User: The target is a LexA family transcriptional regulator.

Target sequence: MSTGENIKKARINAGLTQKELGERLGITSQSIAQWETGRRGPKYESLQKLSEALGVPVYTLMGISEERERAPIPPGFEPLPKVVSVPLVGAIACGTPILAEQNIEKRIGIPEEWHADFALTCKGDSMAPRYLDGDIVCIRQQPSVENGQIAAVLIGEEATLKRFYQDGDLVTLVPINPAYTPLVYRGSELDSISIEGRVVGFCRGE

Starting minibinder: QREEEERKVKEWLELLREHFEEIKRDNLEAFLEAYELARLAYIQSGSEEILELLPEVYKKHWYFEKV

Folding the sequences together gives this model.
């Protein structure tokens, strides 16, 4: 059955006239009629609105059966990870914990299996080429990291990413980009930095 | 018959392409929804055009790497 036929069937099953459905969507009954006859195909956004108004899934309106299975699944269709919502931290207010509500810019979806607690946007090129400006870098919150791991470190009001090394009371924070100088902290200087967690993954969009 | 199924698959391709193009890069949930729709459409139709759409769009919109 065509998309238009599926819309008509779902509308009739919902007990609605074309006029009533049009009123719910804020469009004319003529627009509904054009979709149902196949004269004009609805855009995907319209299918989402129809799905909400008619109480049927979008795939039903498209004529796709949820119950059709058994075709081989190609490599590109492997199960996608479950998604969890984590805070994306922006500017950090002086004297606040990194995850204080005022520091959270928005929430983003990341794979659950990463066990990340929050994310940062990489700014600048000090971690190039591993992490580039604009990358969303995902952090597992923990009070310490192992030598060689990339840590999120709070220095004053700035969260930064560095490779972490510690030998006794000497901590060295190393940018991946060799054009940048390592930062060294010893003894009482360690009170001026806070390890917020380790990098567990990153997202890069185009 | 055969022409109707081809027209339906063409309609699905157009809708899926439009949806993938509208997904913002920080909206993994919307991408997974579109991916599932494409998977169901492929299972039902066997269309190579639907299959060919997904790897390029998937990589274009999101790149995830666990460290």
């Amino acid at each position: 059955m065509s998309t238009g036929e599926n819309i008509k069937k779902a509308r009739i099953n919902a007990g609605l006239t074309q006029k009533e459905l049009g009123e719910r969507l804020g469009i004319t009954s003529q627009s509904i009629a054009q979709w149902e006859t196949g004269r004009r195909g609805p855009k995907y956004e319209s299918l989402q609105k129809l799905s909400e108004a008619l109480g049927v899934p979008v795939y039903t309106l498209m004529g796709i059966s949820e119950e059709r299975e058994r075709a081989p699944i190609p490599p590109g269709f492997e199960p996608l990870p479950k998604v969890v919502s984590v805070p994306l931290v922006g500017a950090i207010a002086c004297g606040t914990p990194i995850l204080a509500e005022q520091n959270i810019e928005k929430r983003i979806g990341i794979p659950e299996e990463w066990h990340a607690d929050f994310a940062l946007t990489c700014k600048g090129d000090s971690m190039a080429p591993r992490y580039l400006d604009g990358d969303i870098v995902c952090i597992r919150q923990q009070p310490s990291v192992e030598n060689g791991q990339i840590a999120a470190v709070l220095i004053g009001e700035e969260a930064t990413l560095k490779r972490f090394y510690q030998d006794g009371d000497l901590v060295t924070l190393v940018p991946i980009n060799p054009a940048y100088t390592p930062l060294v902290y010893r003894g009482s200087e360690l009170d001026s930095i806070s390890i917020e967690g380790r990098v567990v993954g990153f997202c890069r969009g185009e | 018959q055969r022409e109707e199924e081809e027209r339906k698959v063409k309609e699905w391709l157009e809708l899926l392409r439009e949806h993938f193009e509208e997904i913002k890069r920080d909206n993994l949930e919307a991408f997974l929804e579109a991916y599932e729709l494409a998977r169901l459409a492929y299972i039902q139709s066997g269309s190579e055009e639907i299959l060919e759409l997904l790897p390029e769009v998937y990589k274009k919109h999101w790149y995830f790497e666990k460290v």

All structures and binding effects here are computed rather than measured.

In the first round, should Q44N/H61R bind the target worse than the starting design?

Advisor: No, it is predicted to bind better and becomes the baseline. On binder helix 2, Q44 hydrogen-bonds to the backbone of target S65. The shorter N44 keeps that bond, adds one to the backbone of target R68 and nestles against I64 and R68 in that loop. Binder position 61 only grazes the target either way, so N44 is the likelier contributor, though the two change together.

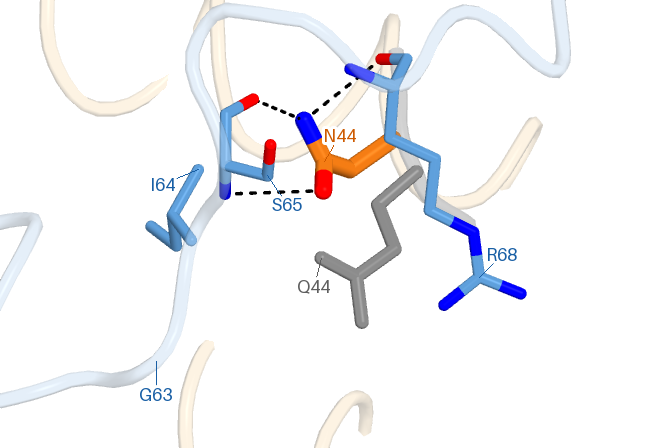
Binder Q44N beside target I64, S65 and R68, with the old side chain gray, the new one orange and target residues blue. In every panel, a dashed line is a polar contact in that particular model; the description keeps to bonds found in a majority of the models.

User: Does H19L/R39Y/N44Q improve on the baseline?

Advisor: No, predicted binding declines, so the baseline stays. Restoring binder Q44 forfeits the bond to target R68. Binder Y39 rests on target F77 where R39 meets P79, while L19, like the histidine, leans on target Y44.

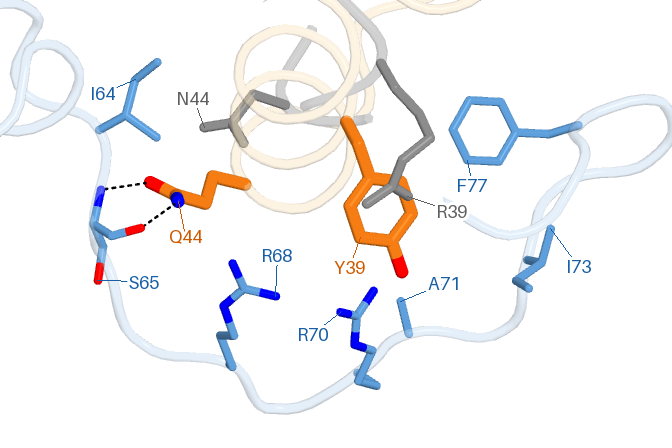
Binder N44Q and R39Y with target S65, R68 and F77.

User: What is the expected effect of E18D/L54G?

Advisor: It is expected to diminish binding and is dropped. In the baseline, binder E18 bonds to the backbone of target Y44, and binder L54 covers target F77. The variant cannot be placed reliably, so its contacts are unknown. Glycine may both remove packing and loosen helix 3.

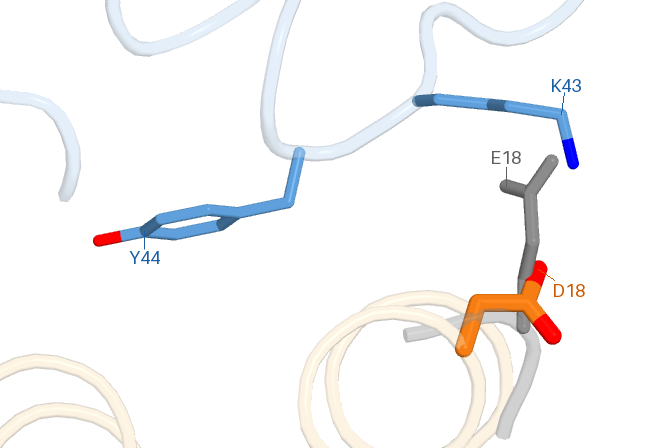
Binder E18D with target K43 and Y44.

User: Does H19L/R39Y cost us any binding?

Advisor: Yes, predicted binding falls even with binder N44 intact, and the pair is set aside. Binder L19 still meets target Y44, but Y39 trades target P79 for R68 and F77. Binder E5 also loses its salt bridges to target R68 and R70, which may contribute.

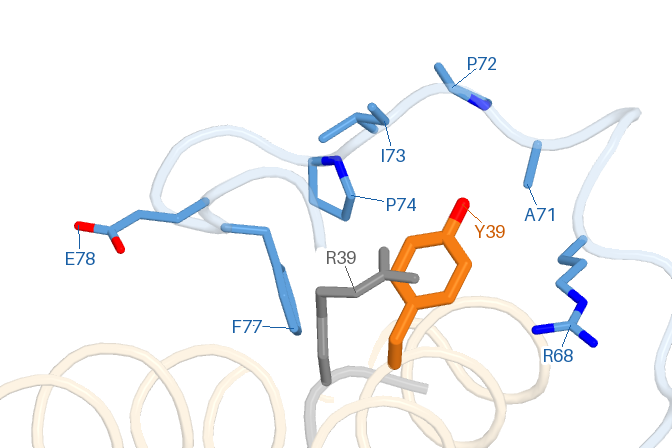
Binder R39Y with target R68, I73 and F77.

User: True or false: I43Q/V57I weakens binding.

Advisor: False, modelled binding strengthens, and this is the new baseline. Binder Q43 keeps the backbone bonds to target R70 and A71 and the contact with E69, a charged neighborhood that may suit an amide. Binder position 57 makes no lasting contact before or after. Elsewhere, binder E29 gains a bond to the backbone of target G109, so the benefit could be indirect.

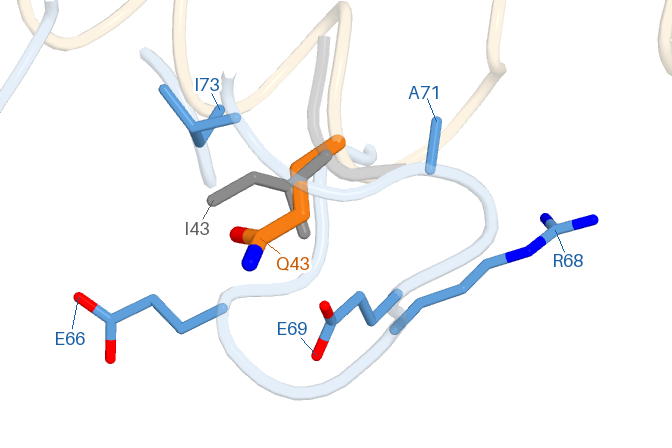
Binder I43Q with target E69, A71 and I73.

User: Should E22K/L28I/E33N bind worse than the baseline?

Advisor: No, it is predicted to bind about the same, and the baseline stands. Binder I28 settles against target I108 and C203, whereas L28 hardly reaches the surface. However, the shorter binder N33 gives up E33's hydrogen bonds to target Y44 and Q48. These changes may cancel, while binder position 22 stays out of steady contact.

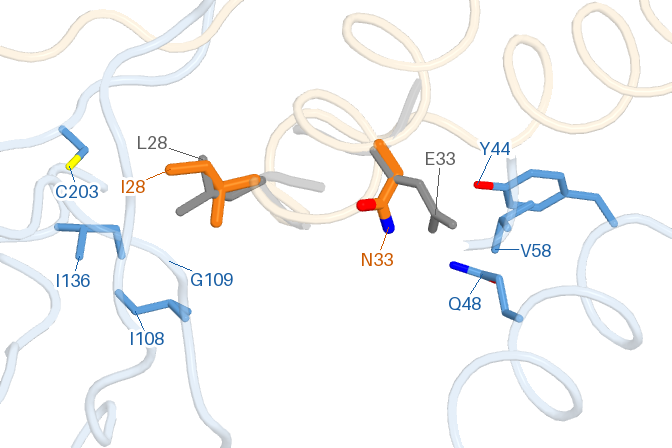
Binder L28I and E33N with target Y44, Q48, I108 and C203.

User: Does R39Y/Y63F/E65D improve binding?

Advisor: No, predicted binding declines sharply, and none is kept. Binder Y63 and E65 pair backbone to backbone with target R204 and F202, and F63 and D65 lose that pairing. Binder Y39 also lacks R39's bond to the backbone of target F77. Aspartate is a poor strand former, a plausible cause that this round cannot isolate.

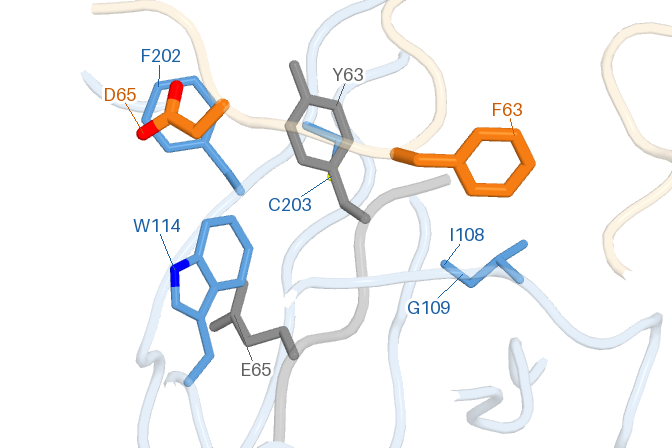
Binder E65D and Y63F with target W114, F202 and C203, the old binder overlaid on the new pose.

User: What should we expect from L15F/K66A?

Advisor: Weaker binding is expected, so the baseline remains. On binder helix 1, L15 fits among target K43, Y44, L47 and M62. The bulkier F15 loses target K43, and binder E18 lets go of target K43 and Y44, suggesting that the ring displaces the helix. Binder A66 still touches target W114, as the lysine does.

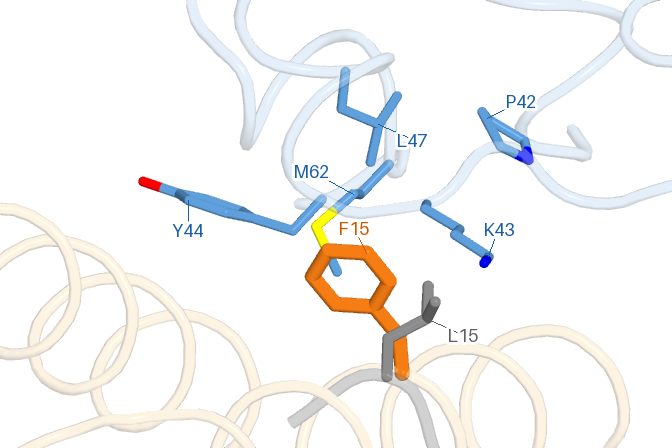
Binder L15F with target K43, Y44, L47 and M62.

User: Is there a binding cost to L15I/H19L/P55K?

Advisor: No, it gains predicted binding, and all three enter the baseline. Binder I15 keeps the leucine's partners, L19 stays on target Y44, and K55 only brushes target F77, which the proline lies against. These contacts do not explain the gain. H19L also appears in unsuccessful rounds, so a combination's result need not apply to each mutation.

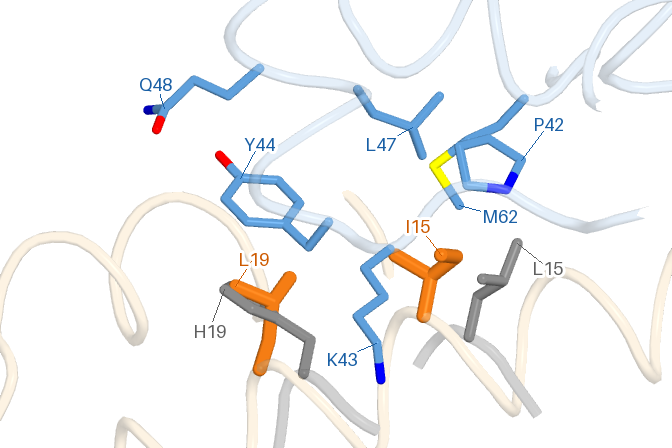
Binder L15I and H19L with target K43, Y44, L47 and M62.

User: True or false: E5Q/S45M/L54I makes a weaker binder.

Advisor: True, it is predicted to be far weaker and is discarded. Neutral Q5 cannot form binder E5's salt bridge to target R68, and binder N44 loses its bond to target S65. Binder I54 still meets target F77, and position 45 still only skims target R70. A loosened hold on this target loop may explain the drop.

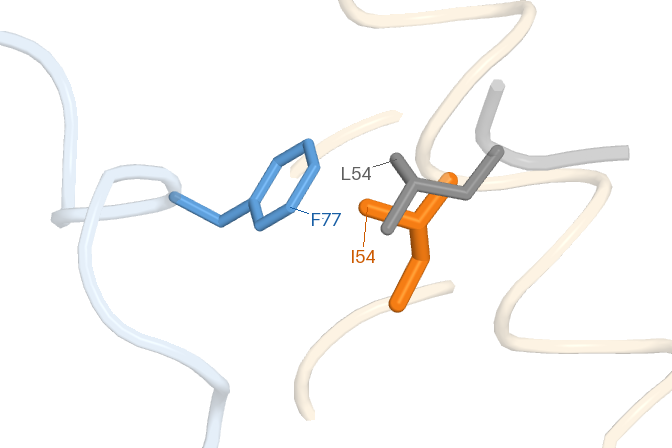
Binder L54I with target F77.

User: Should R39Y/L40A bind worse than the baseline?

Advisor: Yes, the prediction is worse, so neither carries forward. Binder Y39 retains contact with target I73 and P79 but loses the bond to target F77, from which binder Y35 also detaches. Trimming binder L40 to alanine removes its contact with target Y59. Either change could matter.

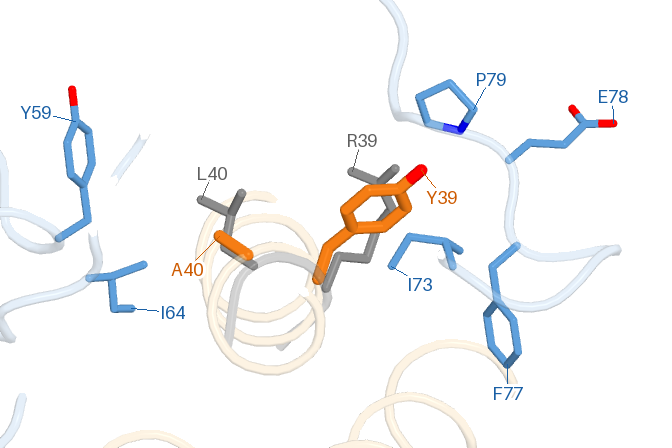
Binder R39Y and L40A with target Y59, I73, F77 and P79.

User: Is binding improved by E18D/R39Y/E65V?

Advisor: No, predicted binding is on a par, and the baseline is unchanged. Binder Y39 again loses the bond to target F77, while D18 preserves the bond to the backbone of target Y44. Binder V65 keeps the pairing with target F202. Valine favors strands and might offset a cost from Y39.

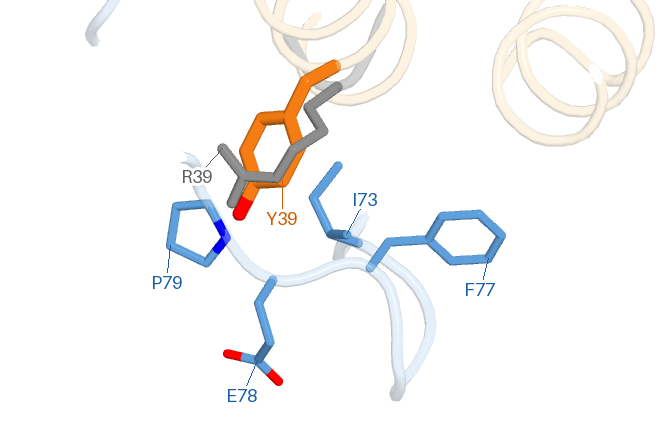
Binder R39Y with target I73, F77, E78 and P79.

User: What is the expected effect of Y35L/N44H?

Advisor: It is expected to reduce binding and is not adopted. Binder Y35 hydrogen-bonds to the backbone of target F77 and E78, which a leucine side chain cannot do. Binder H44 keeps the asparagine's packing but not its bond to target R68. Both remove polar links to the target loop, so the cost may be shared.

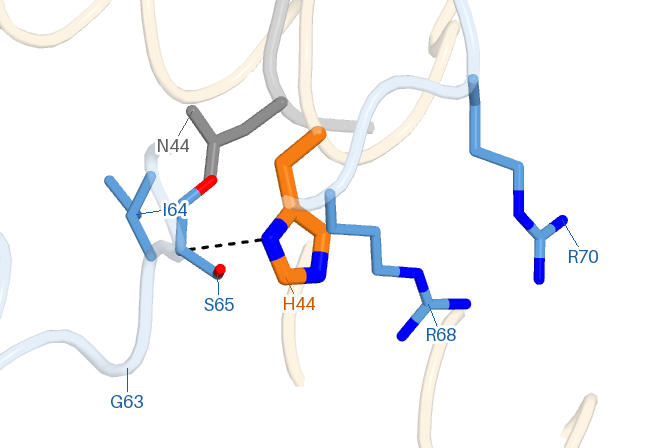
Binder N44H with target I64, S65 and R68.

User: Does N44Q/R61Y cost anything in binding?

Advisor: Yes, modelled binding weakens, and the baseline holds. Binder Q44 again bonds to target S65 but not R68, suggesting that its amide reaches too far. Binder Y61 lies against target L80 and loses R61's backbone bond with target E206.

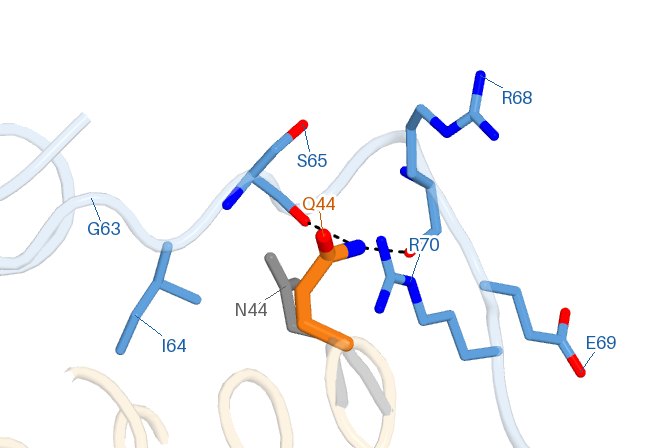
Binder N44Q with target I64, S65 and R68.

User: True or false: L37I/E65K weakens binding.

Advisor: False, it is predicted to bind more strongly and becomes the baseline. Binder I37 keeps target M62 and exchanges Y59 for V58, while binder E36 picks up target Y59 and E33 regains its bond to target Y44. Binder K65 pairs with target F202 just as glutamate does. Helix 2 may sit better, though the charge reversal could also help.

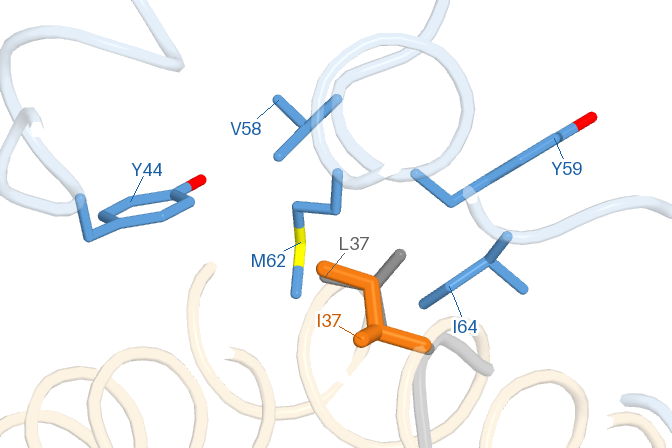
Binder L37I with target V58, Y59 and M62.

User: Should L19D/N44L bind worse than the baseline?

Advisor: Yes, predicted binding is far worse, and both are rejected. Binder L44 still touches target I64 and R68 but, lacking an amide, loses the hydrogen bonds to that loop. Charged binder D19 abandons the ring of target Y44, which L19 covers. Both losses plausibly contribute.

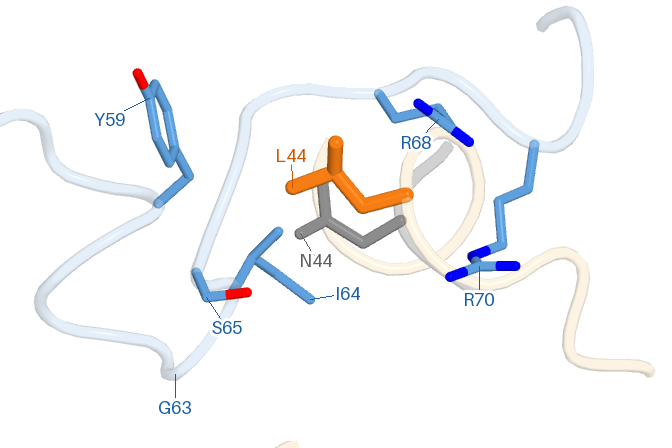
Binder N44L with target I64, S65 and R68.

User: Which design is best overall?

Advisor: The design carrying L15I/H19L/L37I/I43Q/Q44N/P55K/V57I/H61R/E65K is predicted to bind far better than the start, with a confidently modelled interface.

Final sequence: QREEEERKVKEWLEILRELFEEIKRDNLEAFLEAYEIARLAYQNSGSEEILELLKEIYKKRWYFKKV

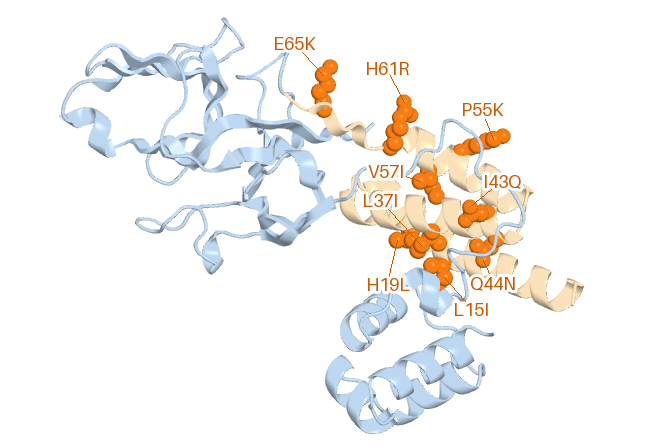
The final complex, with the target pale blue, the binder pale orange and side chains that differ from the start as orange spheres.

User: What does this target want from a binder?

Advisor: The predictions favor a hold on three regions. Against the target's helical patch around Y44, L47, V58 and M62, they favor medium aliphatic side chains: binder I15, L19 and I37, alongside the unvaried W12.

Along the target loop from S65 to L80, they favor hydrogen bonds to exposed backbone, made by binder N44, Y35, R39 and Q43. Binder E5 adds a negative charge opposite target R68, and binder L54 covers target F77. N44 has the most consistent support, since every combination replacing it fares worse.

At the target strand from V200 to R204, they favor intact backbone pairing through binder positions 63, 65 and 67, with aromatic binder W62 and F64 packed alongside. Glutamate, valine and lysine at binder position 65 all preserve that pairing.

The predictions lean against a ring at binder position 15, aspartate at 19 or 65, glycine at 54, and removing the polar groups at 5, 35 or 44. R39Y never features in an improvement. Because every round combines mutations, these preferences for single positions remain inferences.